# Nanobody mutations against bacterial hemerythrin

Hemerythrin is a helical protein that binds oxygen at a pair of iron atoms, and the target here is a bacterial version. The nanobody's site lies mostly on its helices and mixes hydrophobic, polar and charged side chains.

Target: MPLMVWNEKLSVGIAQFDEEHKQLVALVNQLFDAVQAGRSKEALGGILDSLVAYTKSHFTHEEEHFARLGYPDRDAHKAEHDALASQVLEVQRKYHAGATATLSMEVMNFLKNWLIKHIQGTDKKYGPFLKEKGVA

Starting nanobody: DVQLVESGGGLVQAGGSLRLSCAASGFTSDISLMYWGRQAPGKGREWVSGINYEDGEIYYADSVKGRFTISRDNAKNTLYLQMNNLKPEDTALYYCARQREDRPFDSYWGQGTQVTVSS

Structure prediction before any mutation:
């Protein structure tokens, strides 16, 4: 059973961002699968690095659209992005500092719950706005 | 006053079974995640099995999948781990953990219950 299962409740109605959200789900699932399998510190670190990099790229991509199109809630949305980015960067730093050979269930559950809540709550709000501005 | 109390450990021969319990008390917030972990002497902590209480999803480490079964009794606020076909490498201090809602990278922990599997 994957940690996260994509379903249409996660769709924000914007195909480009739905695909990026699916990729985030896939990366979180890859990380969890590696934790379940007890894979090496190097393998887990590589997946974690990919997740962090993609998260940053995805957040930047959304924020660029918000700025260009004048999304009213862009500052609040960015604050949520900055908070998560700070937290996952701290996880990444601690992991590479060598304190553990694996990632905790707390980290994996945090990533799942935060991502679902952010997409279904905060990201869903931008769907109608971006559609009205001609983003599909 | 929050508490997690594990019980059910003991000495068992390889191939045997044990059932662990984790009684939770004093918690007032909704449960997000509870799980079993273990630590063998001189080794790091290892995640074993968990339940996400929000959606009921159950997870197992590959090393125990098919042999261990996690379950819960919400009326008793108790988490269980049924361990079958035990192997010497399962020897460890088994502990129950509950993710903190206010600090999601931290958990409340029990004291643990020792499981020793002789060959």
């Amino acid at each position: 059973m994957p940690l996260m299962v994509w379903n249409e409740k996660l769709s924000v109605g914007i195909a480009q961002f739905d695909e990026e959200h699916k990729q985030l789900v896939a990366l979180v699932n890859q990380l969890f699968d590696a934790v379940q399998a007890g894979r090496s510190k190097e393998a887990l670190g590589g997946i974690l690095d990919s997740l962090v990099a993609y998260t940053k790229s995805h957040f930047t991509h959304e924020e660029e659209h918000f700025a260009r199109l004048g999304y009213p809630d862009r500052d609040a949305h960015k604050a949520e992005h900055d908070a998560l980015a700070s937290q996952v960067l701290e996880v990444q730093r601690k992991y590479h500092a060598g304190a553990t050979a694996t990632l905790s269930m707390e980290v994996m559950n945090f990533l799942k719950n935060w991502l679902i809540k952010h997409i279904q709550g905060t990201d869903k709000k931008y769907g109608p706005f971006l559609k009205e501005k001609g983003v599909a | 006053d929050v508490q997690l109390v594990e019980s059910g450990g003991g000495l068992v021969q390889a191939g045997g079974s044990l059932r662990l319990s984790c009684a939770a008390s004093g918690f007032t917030s909704d449960i997000s995640l509870m799980y079993w972990g273990r630590q063998a002497p001189g080794k790091g902590r290892e995640w074993v099995s968990g339940i996400n209480y929000e959606d009921g999803e159950i997870y197992y480490a590959d090393s125990v999948k098919g042999r261990f079964t996690i379950s819960r009794d919400n009326a008793k606020n108790t988490l269980y781990l049924q361990m079958n076909n035990l192997k010497p490498e399962d020897t460890a201090l088994y502990y129950c953990a509950r993710q903190r809602e206010d600090r999601p990278f931290d958990s409340y922990w029990g004291q643990g219950t020792q499981v020793t599997v002789s060959s």

Residues are numbered sequentially along each chain, without an antibody numbering scheme. Each candidate mutates the best design so far, called the template. All structures and binding effects are computed rather than measured, so they may be mistaken.

## Q99->T

Binder Q99, in CDR3, lies against target E106 and hydrogen bonds to its backbone and to target N109. What does Q99->T do?

Predicted binding is reduced, and no reliable pose emerges. Threonine is probably too short to reach both partners.

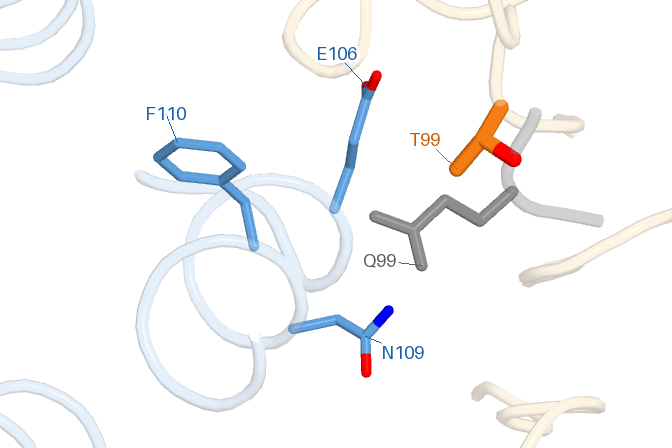
Q99->T, with the old side chain gray, the new one orange, and target E106, N109 and F110 blue. Dashes in these pictures mark polar contacts in a single prediction; the text follows the consensus of the predictions, so the two can differ.

## L33->M

In CDR1, binder L33 rests on target M105 and N109. How does L33->M fare?

It reduces predicted binding. The new contacts are uncertain, but flexible methionine may fit this spot less snugly than branched leucine.

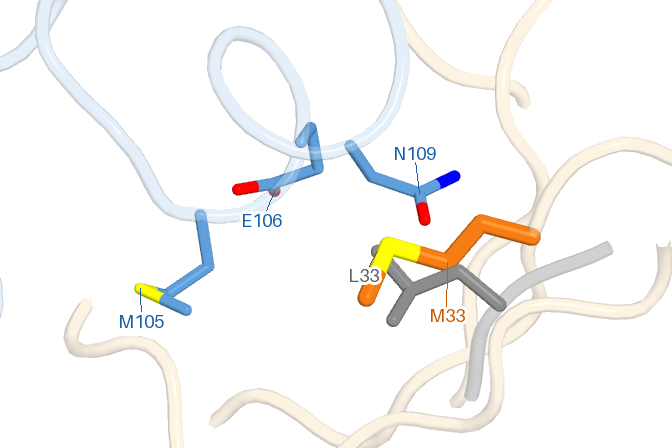
L33->M beside target M105, E106 and N109.

## L33->H

What if L33->H replaces the same leucine over target M105 and N109?

Predicted binding is again reduced, with no dependable pose. A polar ring plausibly matches neither leucine's shape nor its hydrophobicity. The template keeps L33.

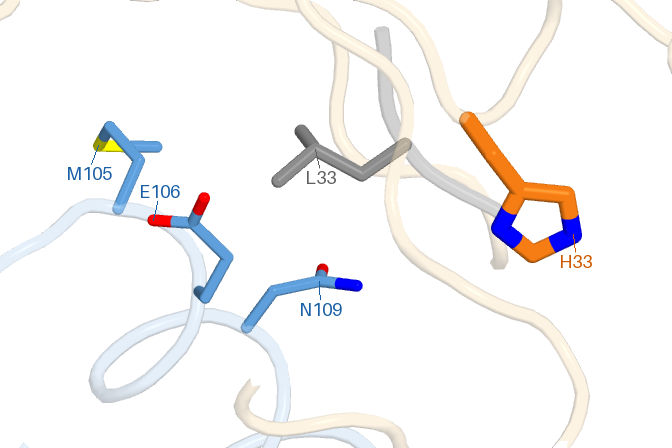
L33->H laid onto the template's pose, near target M105, E106 and N109.

## Q99->H and P104->Y

Binder Q99 links target E106 and N109, while binder P104 sits against target F110. What happens with Q99->H and P104->Y together?

Predicted binding is greatly reduced, and the candidate cannot be placed confidently. Histidine may miss glutamine's hydrogen bonds, and tyrosine may crowd or reshape the loop. Either could be responsible.

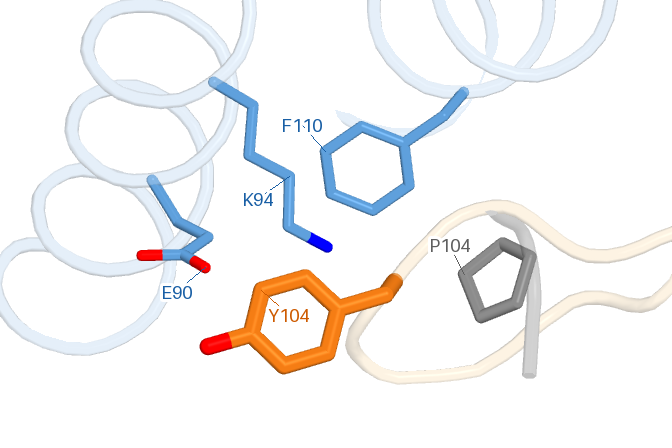
P104->Y laid onto the template's pose, near target E90, K94 and F110.

## F105->M

The ring of binder F105, in CDR3, contacts target Q87, V91, V107 and F110. Does F105->M matter?

Predicted binding is essentially unchanged, and the template stays. Methionine keeps these contacts except V107, suggesting that another hydrophobic side chain can stand in for the ring.

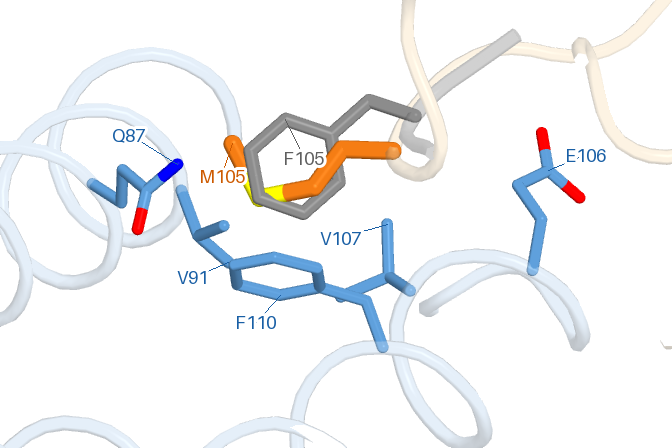
F105->M among target Q87, V91, V107 and F110.

## N52->K

In CDR2, binder N52 hydrogen bonds to target N109. What follows from N52->K?

The mutation sharply reduces predicted binding and leaves the pose uncertain. Lysine may overshoot the hydrogen bond while bringing positive charge near target K112.

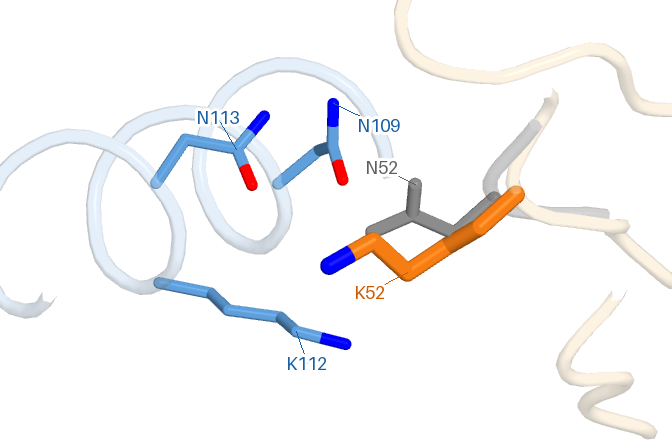
N52->K laid onto the template's pose, near target N109, K112 and N113.

## D102->G

Binder D102, in CDR3, has no consistent contact with the target. What does D102->G change?

Predicted binding is greatly improved, and this candidate becomes the template. G102 only grazes target Q87 and F110, while binder F105 shifts from target F110 toward E90 and K94. The gain is probably indirect: glycine may let the loop settle differently, or spare it the cost of holding a charge near a hydrophobic surface.

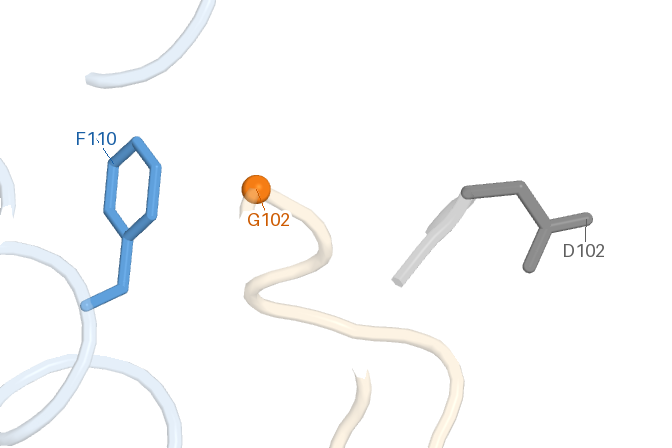
D102->G near target F110, with the earlier binder laid onto the candidate's pose.

## N52->D and F105->Y

Binder N52 now hydrogen bonds to target N109 and N113, and binder F105 lies on target E90, V91 and K94. How do N52->D and F105->Y fare together?

They strongly reduce predicted binding. D52 keeps both hydrogen bonds and adds a salt bridge to target K112, while Y105 bonds to the backbone of target V91. Binder S32 loses its bond to target N113, but the contacts do not readily explain so large a drop.

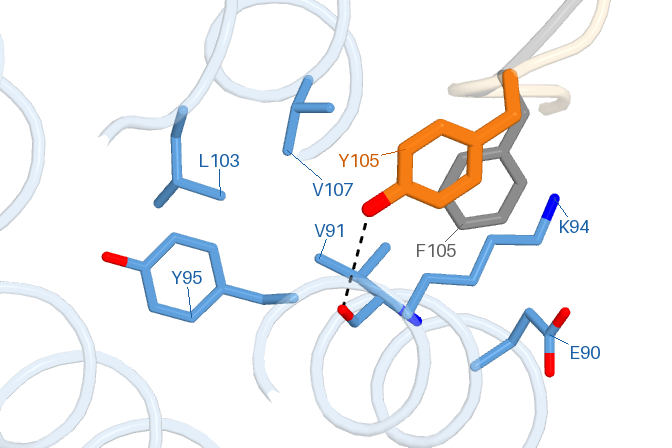
F105->Y beside target E90, V91, K94 and V107.

## N52->F

What if N52->F puts a ring in place of the binder amide that bonds to target N109 and N113?

Predicted binding is much reduced. F52 touches target L3, M105 and N109, but both hydrogen bonds vanish, and binder S32 and E54 also let go of target N113. The added packing apparently cannot pay for the broken polar network.

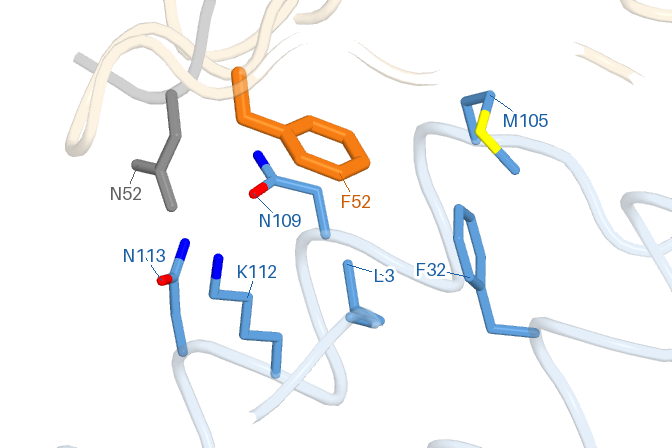
N52->F among target L3, M105, N109 and N113.

## D55->E

Binder D55, in CDR2, forms a salt bridge with target K112. What comes of D55->E, which lengthens the side chain and keeps its charge?

Predicted binding is greatly reduced. There is no trustworthy pose to inspect, but the salt bridge or the loop's turn may depend on the shorter aspartate.

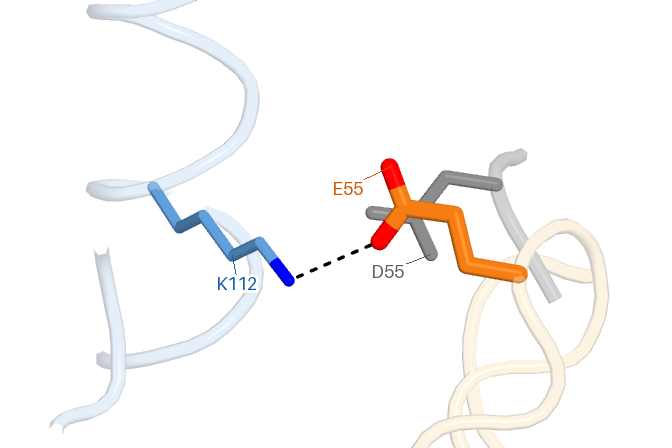
D55->E beside target K112.

## N52->F and Q99->T

Binder N52 bonds to target N109 and N113, and binder Q99 to target E106 and N109. How do N52->F and Q99->T behave in combination?

Together they sharply reduce predicted binding. F52 lies against target L3, M105, N109 and K112, and T99 still touches target E106, but neither makes a hydrogen bond. Losing these polar anchors is the likely cost.

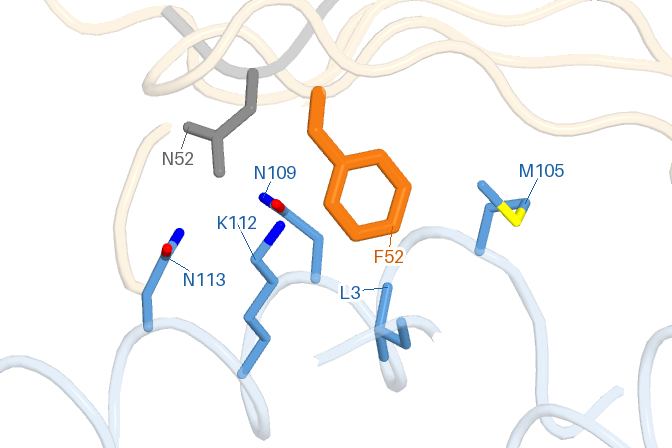
N52->F near target L3, M105, N109 and K112.

## F105->Y and S107->G

Binder F105 contacts target E90, V91 and K94, while binder S107 touches and hydrogen bonds to target E106. What do F105->Y and S107->G do?

Predicted binding is improved, and both mutations enter the template. Y105 rests on target E106, which now accepts hydrogen bonds from the backbones of binder D106 and G107. Binder P104 gains a backbone-to-backbone bond with target V107. Glycine may let the main chain approach more closely, though this candidate alone cannot separate the mutations.

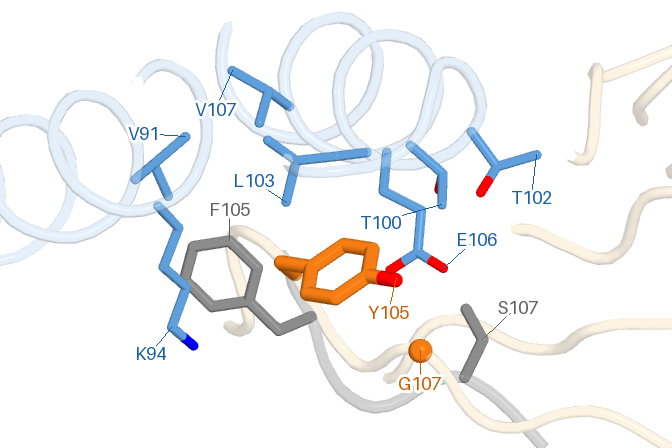
F105->Y and S107->G near target V91, K94, E106 and V107.

## N52->D and Y105->F

In this template, binder N52 still bonds to target N109 and N113, and binder Y105 leans on target E106. Where do N52->D and Y105->F lead?

Predicted binding is strongly reduced. D52 pairs with target K112 and keeps the N113 bond but loses the one to N109, while F105 moves to target E90 and V91. Binder E57 loses its own salt bridge to K112, so the added acid may compete with its neighbors.

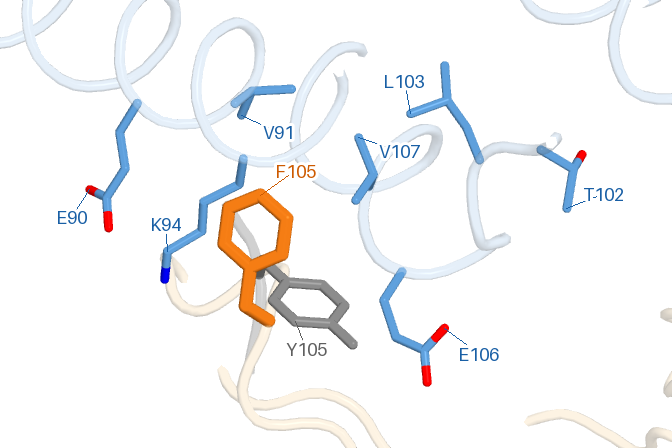
Y105->F near target E90, V91, K94 and E106.

## Y105->F

What does Y105->F do alone, removing the hydroxyl from the binder ring on target E106?

It leaves predicted binding about the same, and the template retains Y105. Phenylalanine also rests on E106, so the hydroxyl seems dispensable. This points to S107->G as the source of the earlier gain, and to N52->D as the main liability in the previous candidate.

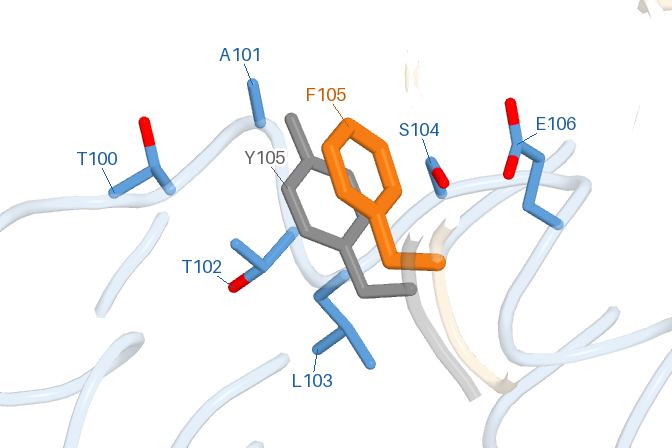
Y105->F beside target T102, L103 and E106.

## N52->F again

Binder N52 holds its bonds to target N109 and N113. How does N52->F fare on the current template?

Once more, predicted binding is greatly reduced. The ring meets target L3, M105 and N109, but the amide's bonds disappear, as do the links from binder S32 to target N113 and binder E57 to target K112. The altered CDR3 does not seem to compensate.

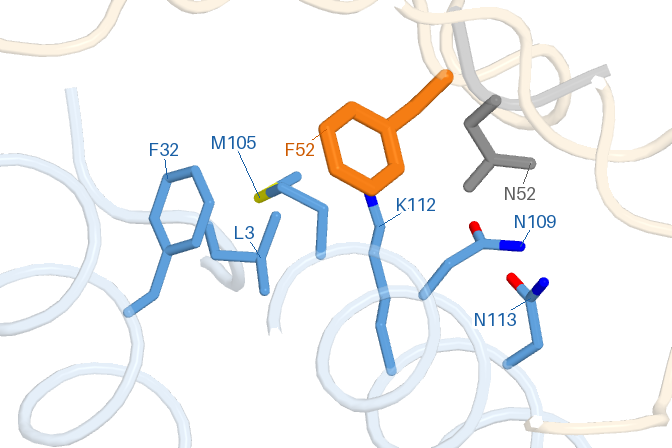
N52->F among target L3, M105, N109, K112 and N113.

## E57->Q and R98->N

Binder E57, in CDR2, forms a salt bridge with target K112, while binder R98, in CDR3, only brushes target E106. What results from E57->Q with R98->N?

The pair greatly reduces predicted binding. Q57 makes a hydrogen bond in place of the salt bridge, and N98 remains at the edge of E106. Binder P104 and D106 lose their backbone bonds to the target. Weaker charge pairing, a disturbed CDR3, or both could be responsible.

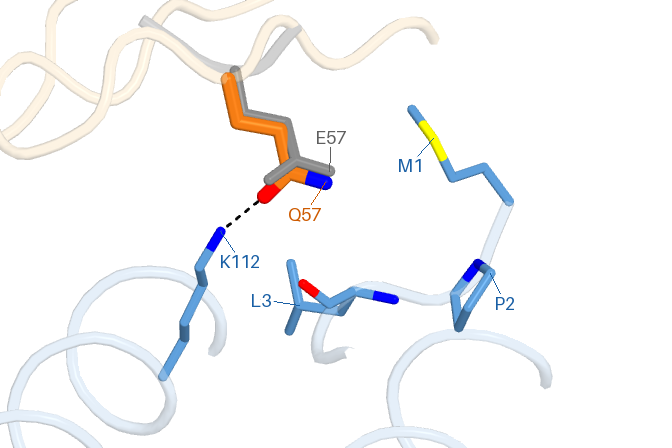
E57->Q near target M1, P2, L3 and K112.

## The overall best design

The best design carries D102->G, F105->Y and S107->G. Its predicted binding is greatly improved over the start, with moderate confidence in the modelled interface.

Final nanobody: DVQLVESGGGLVQAGGSLRLSCAASGFTSDISLMYWGRQAPGKGREWVSGINYEDGEIYYADSVKGRFTISRDNAKNTLYLQMNNLKPEDTALYYCARQREGRPYDGYWGQGTQVTVSS

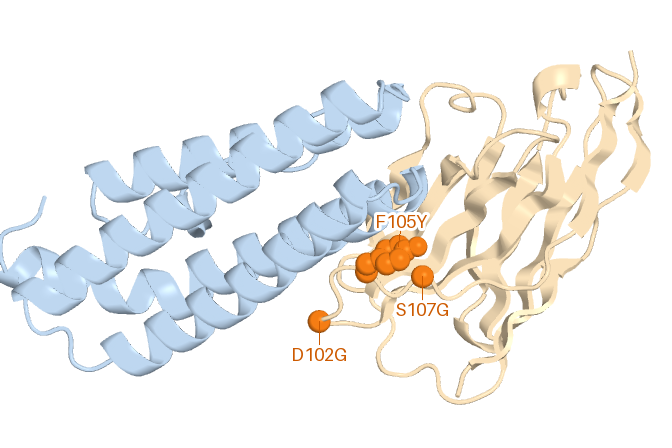
The whole complex, with the target pale blue, the binder pale orange, and the mutated side chains as orange spheres.

## What this target wants from a binder

The predictions favor a precise polar network. Binder S32 and N52 supply small, neutral hydrogen bonding groups for target N109 and N113. The longer amide of binder Q99 spans target E106 and N109, and the acids of binder D55 and E57 pair with target K112. Alongside them, binder L33, W47 and Y59 give target M105 hydrophobic cover.

In CDR3, the predictions favor glycine at binder positions 102 and 107, probably so the backbone can reach target Q87 and E106 while binder P104 sits on target V91 and F110. Binder position 105 is more forgiving, with methionine and tyrosine each matching phenylalanine where compared alone.

They argue against charge or bulk at binder position 52, methionine or histidine at 33, a shorter side chain at 99 and a longer acid at 55. The paired mutations at 57 and 98, and at 99 and 104, are also best avoided. Around target N109, extra packing or an added salt bridge is not predicted to make up for disturbing the hydrogen bonds already there.